# Editing a nanobody against a DUF2384 protein

The surface this nanobody covers is made of helices and loops, with arginines and lysines alongside aromatic and aliphatic side chains. It belongs to the target, a DUF2384 domain-containing protein from Pseudomonadota. All structures and binding outcomes here are computed predictions, not measurements.

Target sequence: MSDAEVYGLIVPRRTLAHRVANGQPLSKEESDKAIRVARIIAYAEVVFGEPERAWRWLRKAKRQFEGISPIEMLATETGARLVEELIAQIDDGIAA

Starting nanobody: EVQLVESGGGLVQAGGSLRLSCVASGITISDDYMAWYRQPPGNERDWVATIEGDSAFYADSVKGRFTVSRDNAKNTLYLQMNSLEPEDTATYYCWDIDDNIWGQGTLVTVSS

The two are predicted to dock like this:
């Protein structure tokens, strides 16, 4: 995964669409979270085949998340794990 | 509460056509990432077609012969299958990938 993919896959509040470059220093904990979030987004892109399809899925509220979208779920470690598990289940269905 | 129900399968002669339906209940599928898969007798499940929004994608073996579409007013996904061949014989499943829900399947048999 390239540096560009890491930066392009994070959806920061106001600046995602403008290619949030490395303009803000992050704490160690914030950096670890950003890496985890980027990995989950990249995984979705692989599974859905295209970034546009992955992002549509990531932004859409899910019934199993009680109306919260996967991208919103990534705000917590527990939510990120649940999103990753769902992507893995989808991946298993496609591979079958 | 949430389910997908396929219908429209049956016995058809080679060269014929069928239209499969997948009716969703308990959810709205209008924007969902939806797919058709099929399982030939004694074989693994194969991808047939996928639809998301206005974009549709097809396996090479069915390209040009099958068309996936949906009717949002009826909350229904369709697979139009033309120029059917004996190799198309399979149980056809619809899958809502967003919510990870599979239908029960509908059997299509193509005789020569």
């Amino acid at each position: 995964m390239s540096d560009a993919e890491v930066y392009g896959l994070i959806v920061p509040r106001r600046t995602l669409a403008h290619r949030v470059a490395n303009g803000q220093p992050l704490s160690k904990e914030e950096s670890d979270k950003a890496i985890r979030v980027a990995r989950i987004i990249a995984y979705a892109e692989v599974v859905f085949g295209e970034p546009e399809r992955a992002w549509r899925w990531l932004r859409k509220a899910k019934r199993q998340f009680e109306g919260i979208s996967p991208i919103e779920m990534l705000a917590t470690e527990t939510g990120a794990r649940l999103v990753e598990e769902l992507i893995a289940q989808i991946d298993d269905g496609i591979a079958a | 509460e949430v389910q997908l129900v396929e219908s429209g399968g049956g016995l058809v002669q080679a060269g014929g056509s069928l239209r499969l339906s997948c009716v969703a209940s308990g959810i709205t599928i209008s924007d969902d990432y939806m797919a058709w898969y099929r399982q030939p007798p004694g074989n693994e499940r194969d991808w047939v077609a996928t639809i998301e929004g206005d974009s549709a994608f097809y396996a090479d073996s069915v390209k040009g012969r099958f068309t996936v579409s949906r009717d949002n007013a009826k909350n229904t996904l369709y697979l139009q299958m033309n120029s059917l061949e004996p190799e198309d014989t399979a149980t056809y499943y619809c899958w809502d990938i967003d919510d990870n829900i599979w239908g029960q399947g509908t059997l299509v048999t193509v005789s020569s």

Numbering runs sequentially along each chain, without an antibody scheme. Each variant is made from and compared with the working design, the best so far.

## Tryptophan 95 to glutamine, aspartate 98 to glutamate

Are tryptophan 95 to glutamine and aspartate 98 to glutamate a gain-of-affinity pair?

No, predicted affinity falls. These CDR3 edits remove an aromatic ring and lengthen an acid, but neither the starting nanobody nor the variant docks convincingly, so contacts cannot explain the result.

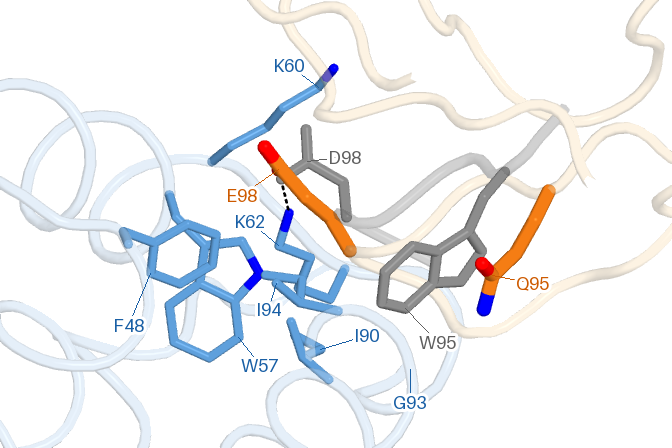
Tryptophan 95 to glutamine and aspartate 98 to glutamate, old side chains gray and new orange, with target Trp57, Lys62 and Ile90 in blue. Only one of the repeated predictions is pictured each time, with dashes for its possible hydrogen bonds; the text goes by what most predictions agree on, which may be fewer bonds.

## Aspartate 31 to arginine, aspartate 99 to lysine

Should I worry about changing aspartate 31 to arginine and aspartate 99 to lysine?

Yes, binding is predicted to worsen. Turning acids in CDR1 and CDR3 into bases may suit a basic surface poorly, though without a reliable pose that is conjecture.

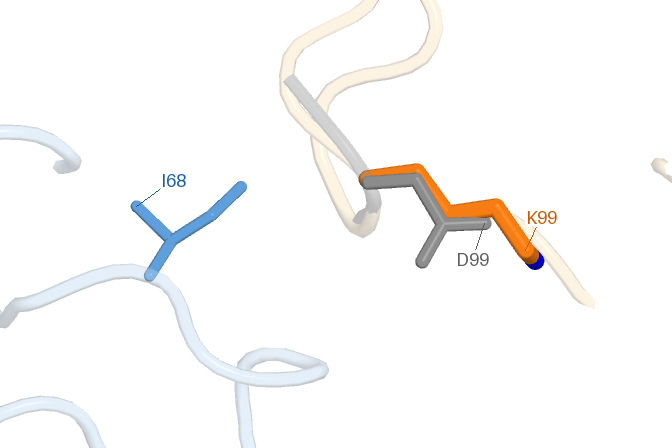
Aspartate 99 to lysine, with target Ile68.

## Glutamate 52 and aspartate 98 to phenylalanine

Is binding preserved on changing glutamate 52 and aspartate 98 to phenylalanine?

No, predicted binding is reduced. CDR2 and CDR3 each trade an acid for a ring, but the nanobody's placement stays uncertain and neither edit can be singled out.

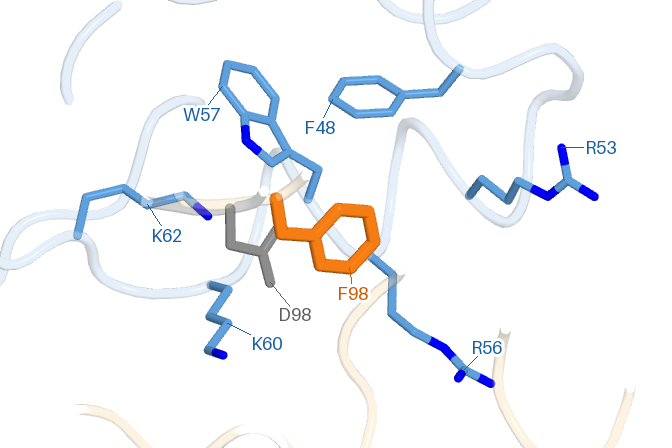
Aspartate 98 to phenylalanine, with target Trp57, Lys60 and Lys62.

## Aspartate 32 to serine

How does aspartate 32 to serine change affinity?

It probably leaves computed affinity about the same. CDR1 loses a charge, and there is still no dependable pose to interpret. The starting nanobody remains the working design.

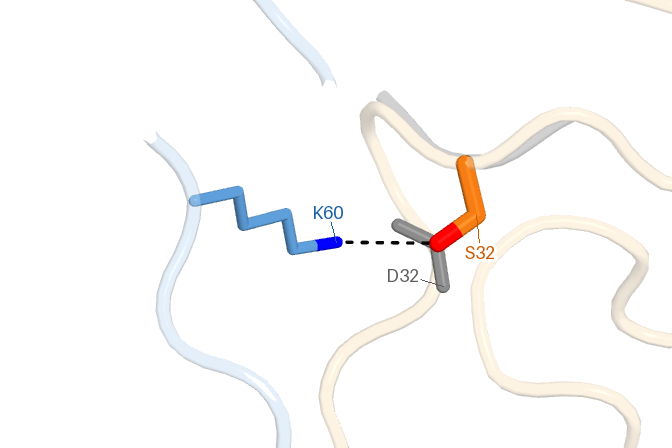
Aspartate 32 to serine, with target Lys60.

## Glutamate 52 to phenylalanine, phenylalanine 57 to aspartate

Is binding impaired by glutamate 52 to phenylalanine with phenylalanine 57 to aspartate?

Not at all; predicted binding is greatly enhanced. A credible pose emerges with both CDR2 residues meeting target Arg53: Phe52 lies against it and Asp57 forms a salt bridge. Arginine offers both a flat face for a ring and a charge for an acid, which may explain the joint gain. Both edits are carried forward.

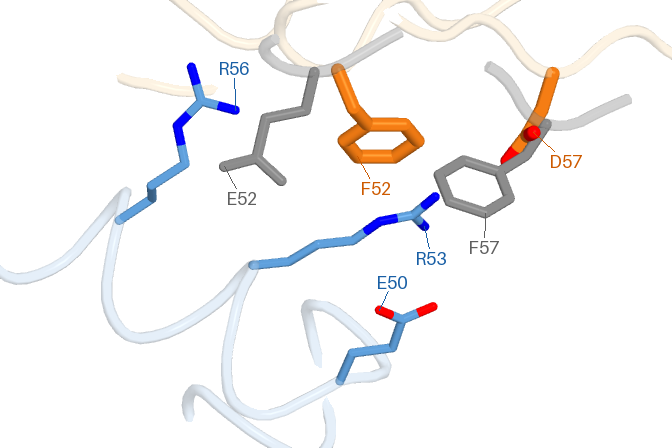
Glutamate 52 to phenylalanine and phenylalanine 57 to aspartate, with target Glu50, Arg53 and Arg56.

## Phenylalanine 52 to glutamine

Does phenylalanine 52 to glutamine make the binder stickier?

No, it is predicted to be less sticky. Gln52 rests on target Arg56 instead of Arg53, and binder Tyr33 loses its hydrogen bond to the target's Arg53 backbone. New contacts with target Leu86, Gly93 and Ala96 do not compensate, suggesting that the ring helps seat this region. Phe52 stays.

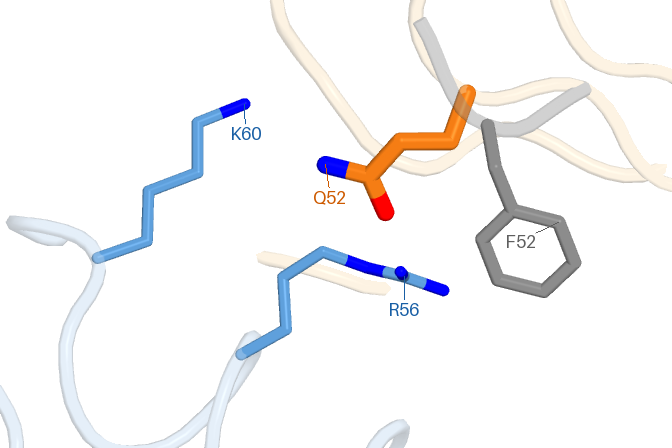
Phenylalanine 52 to glutamine, with target Arg56 and Lys60.

## Glycine 53 to arginine

Is glycine 53 to arginine a gain-of-affinity substitution?

No, it reduces modelled affinity. This CDR2 glycine has no lasting target contact, whereas arginine brings a positive charge close to target Arg56. Binder Phe52 gains contact with that residue, but the binder loses Asp57's salt bridge, Tyr33's hydrogen bond and Ile97's packing against target Ile90. Repulsion is a plausible cause.

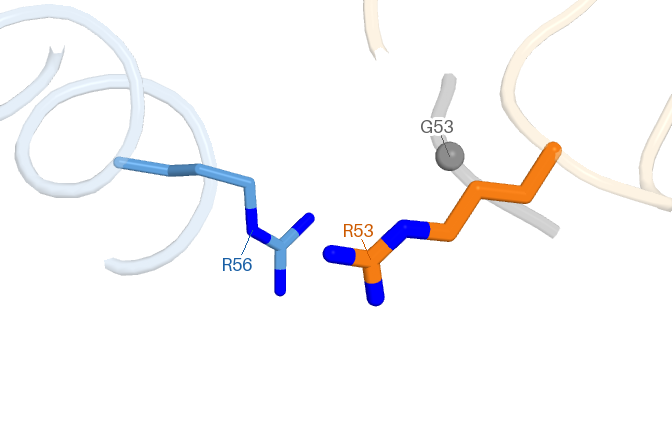
Glycine 53 to arginine, with target Arg56.

## Aspartate 54 to glycine, serine 55 to threonine

Might aspartate 54 to glycine and serine 55 to threonine wreck binding?

No, they are expected to enhance it. Neither CDR2 position consistently touches the target before or after, so contacts do not explain the gain. Glycine's flexibility or threonine's branching might favor a useful loop shape. Both edits join the working design.

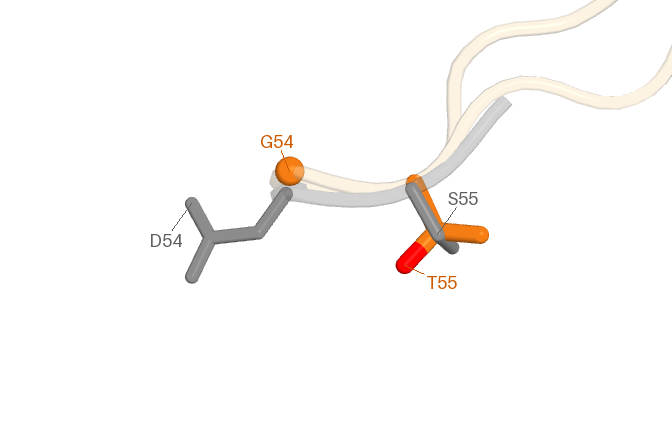
Aspartate 54 to glycine and serine 55 to threonine, with no target residue near enough to draw.

## Aspartate 31 to tyrosine, phenylalanine 52 to proline

Is binding preserved with aspartate 31 to tyrosine and phenylalanine 52 to proline?

No, it is sharply reduced in the prediction. Asp31's backbone hydrogen bond to target Arg56 and Phe52's packing against target Arg53 disappear, and neither replacement finds a steady partner. Binder Tyr33 also loses its hold on target Phe48, Arg53 and Arg56, although binder Gly26 and Asp98 gain contacts. Either edit could be unseating the aromatic patch.

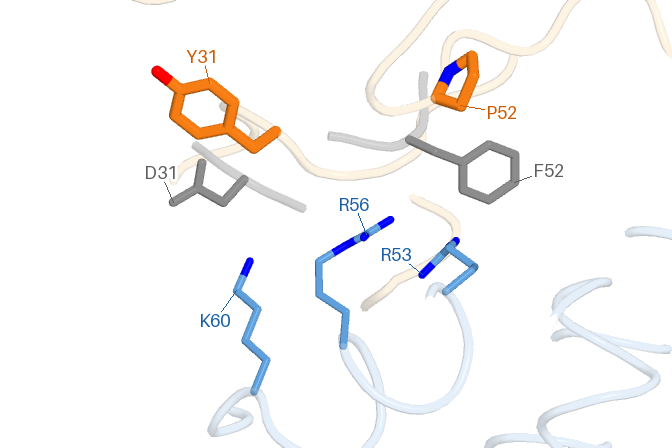
Aspartate 31 to tyrosine and phenylalanine 52 to proline, with target Arg53, Arg56 and Lys60.

## Alanine 56 to isoleucine

How does alanine 56 to isoleucine change affinity?

It probably raises it, according to the model. Neither side chain at this CDR2 position holds on to the target, so the effect appears indirect. Elsewhere, binder Gly26 gains a backbone hydrogen bond to target Arg63, while binder Asp99 settles against that arginine and bonds to the backbone of target Gln64. Ile56 is carried forward.

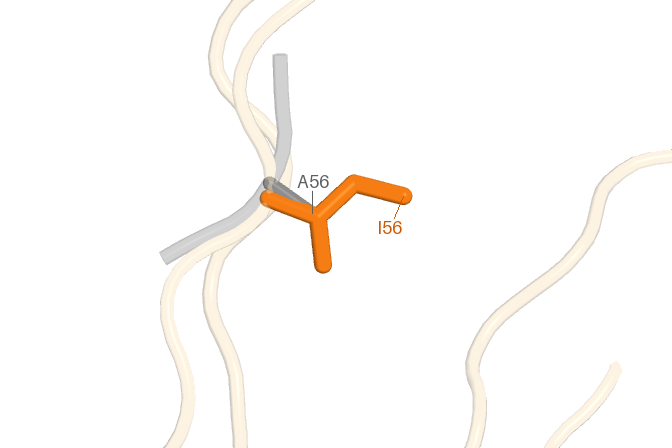
Alanine 56 to isoleucine, with no target residue near enough to draw.

## Tyrosine 33 to threonine

Is binding impaired by tyrosine 33 to threonine?

Yes, predicted binding is severely impaired. In CDR1, Tyr33 nestles against target Phe48, Arg53 and Arg56 and hydrogen-bonds to the Arg53 backbone. Threonine keeps none of this, presumably because it is too short. Backbone hydrogen bonds from binder Gly26, Asp31 and Asp98 also go, suggesting that the tyrosine steadies the wider interface.

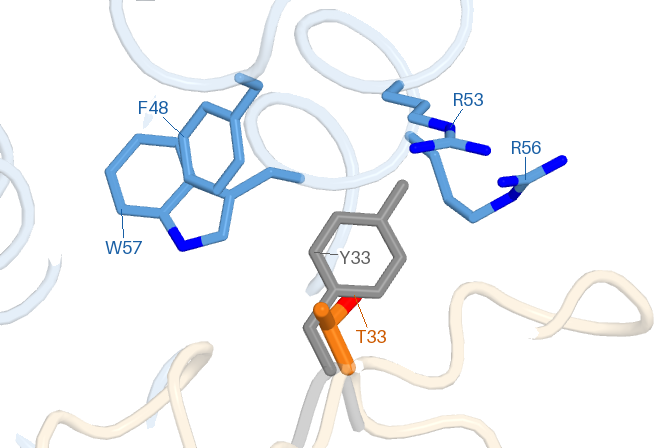
Tyrosine 33 to threonine, with target Phe48, Arg53, Arg56 and Trp57.

## Isoleucine 97 to methionine, aspartate 98 to isoleucine

Do isoleucine 97 to methionine and aspartate 98 to isoleucine make the binder stickier?

No, far less sticky in the model. In CDR3, Ile97 touches target Ile90, while Asp98 forms salt bridges with target Lys60 and Lys62 and a backbone hydrogen bond to target Trp57. Neither replacement keeps a stable contact, and the nanobody shifts position. Losing the acid is a likely contributor, but the edits are not separated.

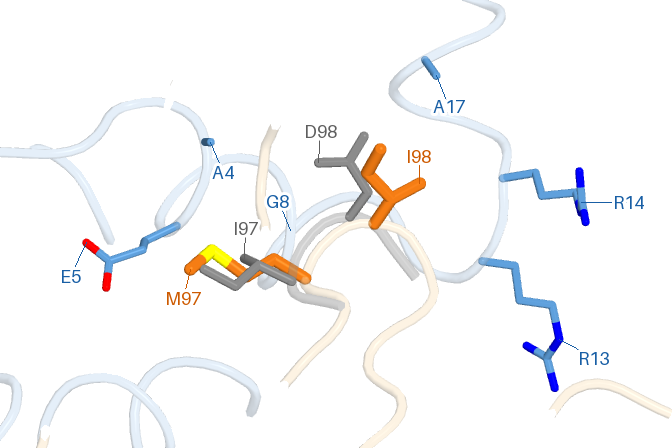
Isoleucine 97 to methionine and aspartate 98 to isoleucine, with target Glu5, Arg13 and Arg14.

## Tryptophan 95 to phenylalanine, aspartate 99 to tyrosine

Do tryptophan 95 to phenylalanine and aspartate 99 to tyrosine bring a gain in affinity?

No, computed affinity drops steeply. Trp95 covers target Ile90, Gly93 and Ile94, and Asp99 hydrogen-bonds to the backbone of target Arg63 and Gln64. The variant has no trustworthy pose. A smaller ring may cover the hydrophobic patch poorly, or tyrosine may crowd the target loop.

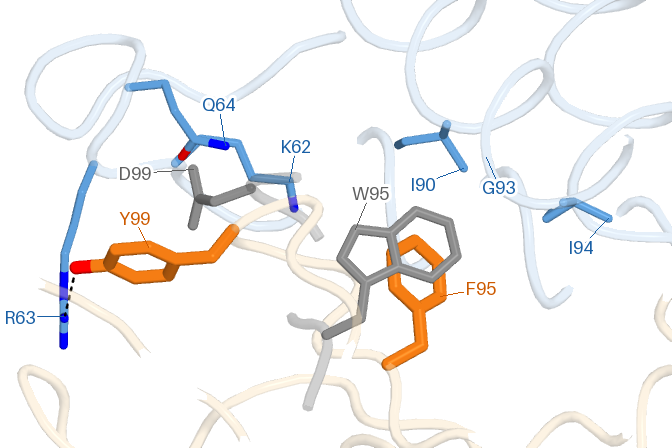
Tryptophan 95 to phenylalanine and aspartate 99 to tyrosine, with target Arg63, Gln64, Ile90 and Ile94.

## Aspartate 98 to leucine, asparagine 100 to lysine

Should I be concerned about aspartate 98 to leucine with asparagine 100 to lysine?

Yes, binding is predicted to worsen greatly. The working design pairs Asp98 with target lysines and hydrogen-bonds Asn100 to target Gln89, whereas the variant cannot be placed reliably. Both edits make CDR3 less negative, which probably matches this basic surface badly.

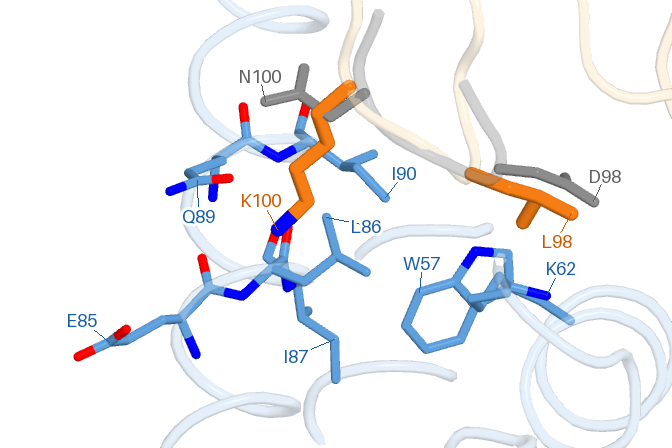
Aspartate 98 to leucine and asparagine 100 to lysine, with target Trp57, Lys62 and Gln89.

## Tyrosine 33 to histidine, aspartate 99 to glycine

Does binding hold up with tyrosine 33 to histidine and aspartate 99 to glycine?

No, predicted binding is much reduced. Of the tyrosine's partners, His33 keeps only target Arg56. Gly99 merely grazes target Gln64, where aspartate grips the loop. The binder's framework also loses its Val2 and Tyr37 contacts. Smaller side chains seem to loosen both sites, though each edit's share is unknown.

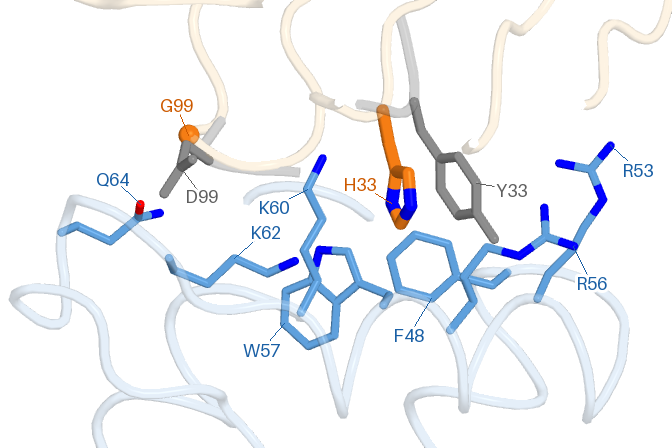
Tyrosine 33 to histidine and aspartate 99 to glycine, with target Phe48, Arg53, Arg56 and Gln64.

## Asparagine 100 to tyrosine

How does asparagine 100 to tyrosine change affinity?

It probably lowers it, the model predicts. This CDR3 position trades a hydrogen bond to target Gln89 for packing against target Leu86, Gln89 and Ile90. Binder Ile97 newly reaches target Phe48, but binder Gly26 and Ile27 lose target Arg63, and binder Asp98 loses its bond to target Trp57. The bulky ring may gain local contact at the expense of the overall fit.

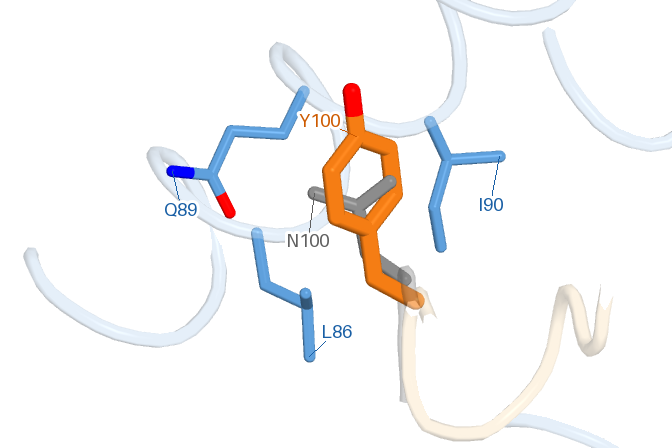
Asparagine 100 to tyrosine, with target Leu86, Gln89 and Ile90.

## The resulting design

The best design combines glutamate 52 to phenylalanine, aspartate 54 to glycine, serine 55 to threonine, alanine 56 to isoleucine and phenylalanine 57 to aspartate, all in CDR2. It is predicted to bind far better than the start, with a confidently modelled interface.

Final sequence: EVQLVESGGGLVQAGGSLRLSCVASGITISDDYMAWYRQPPGNERDWVATIFGGTIDYADSVKGRFTVSRDNAKNTLYLQMNSLEPEDTATYYCWDIDDNIWGQGTLVTVSS

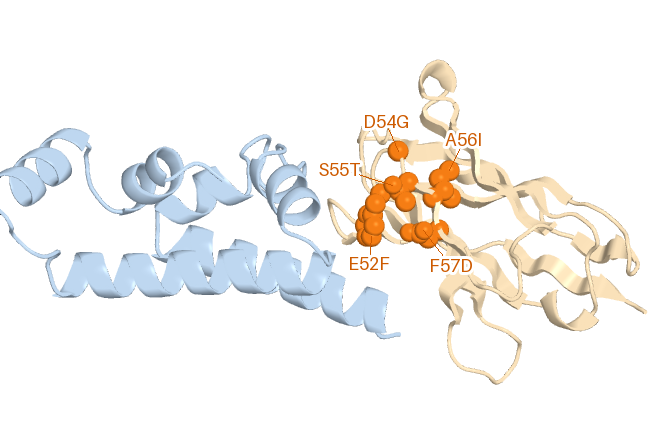
The whole complex, target pale blue and binder pale orange, with side chains that differ from the start as orange spheres.

## What does this target want from a binder?

The predictions favor aromatic rings at binder positions 33 and 52, against target Phe48 and Arg53, with Tyr33 adding a hydrogen bond. They favor acids facing the target's basic loop: Asp98 for its lysines and Asp99 for its backbone. Binder Asp32 also pairs with target Lys60, though its importance in this pose is untested. Hydrophobic Trp95 and Ile97 on the binder cover the helix around target Ile90, and small, polar Asn100 suits target Gln89.

In CDR2, the predictions also favor Gly54 with Thr55, and Ile56, apparently indirectly. Binder Asp57 is retained, but its salt bridge is not among the final contacts.

They disfavor adding positive charge near this surface, shrinking Tyr33, replacing Phe52 with glutamine or proline, and trading CDR3's polar contacts for hydrophobic bulk.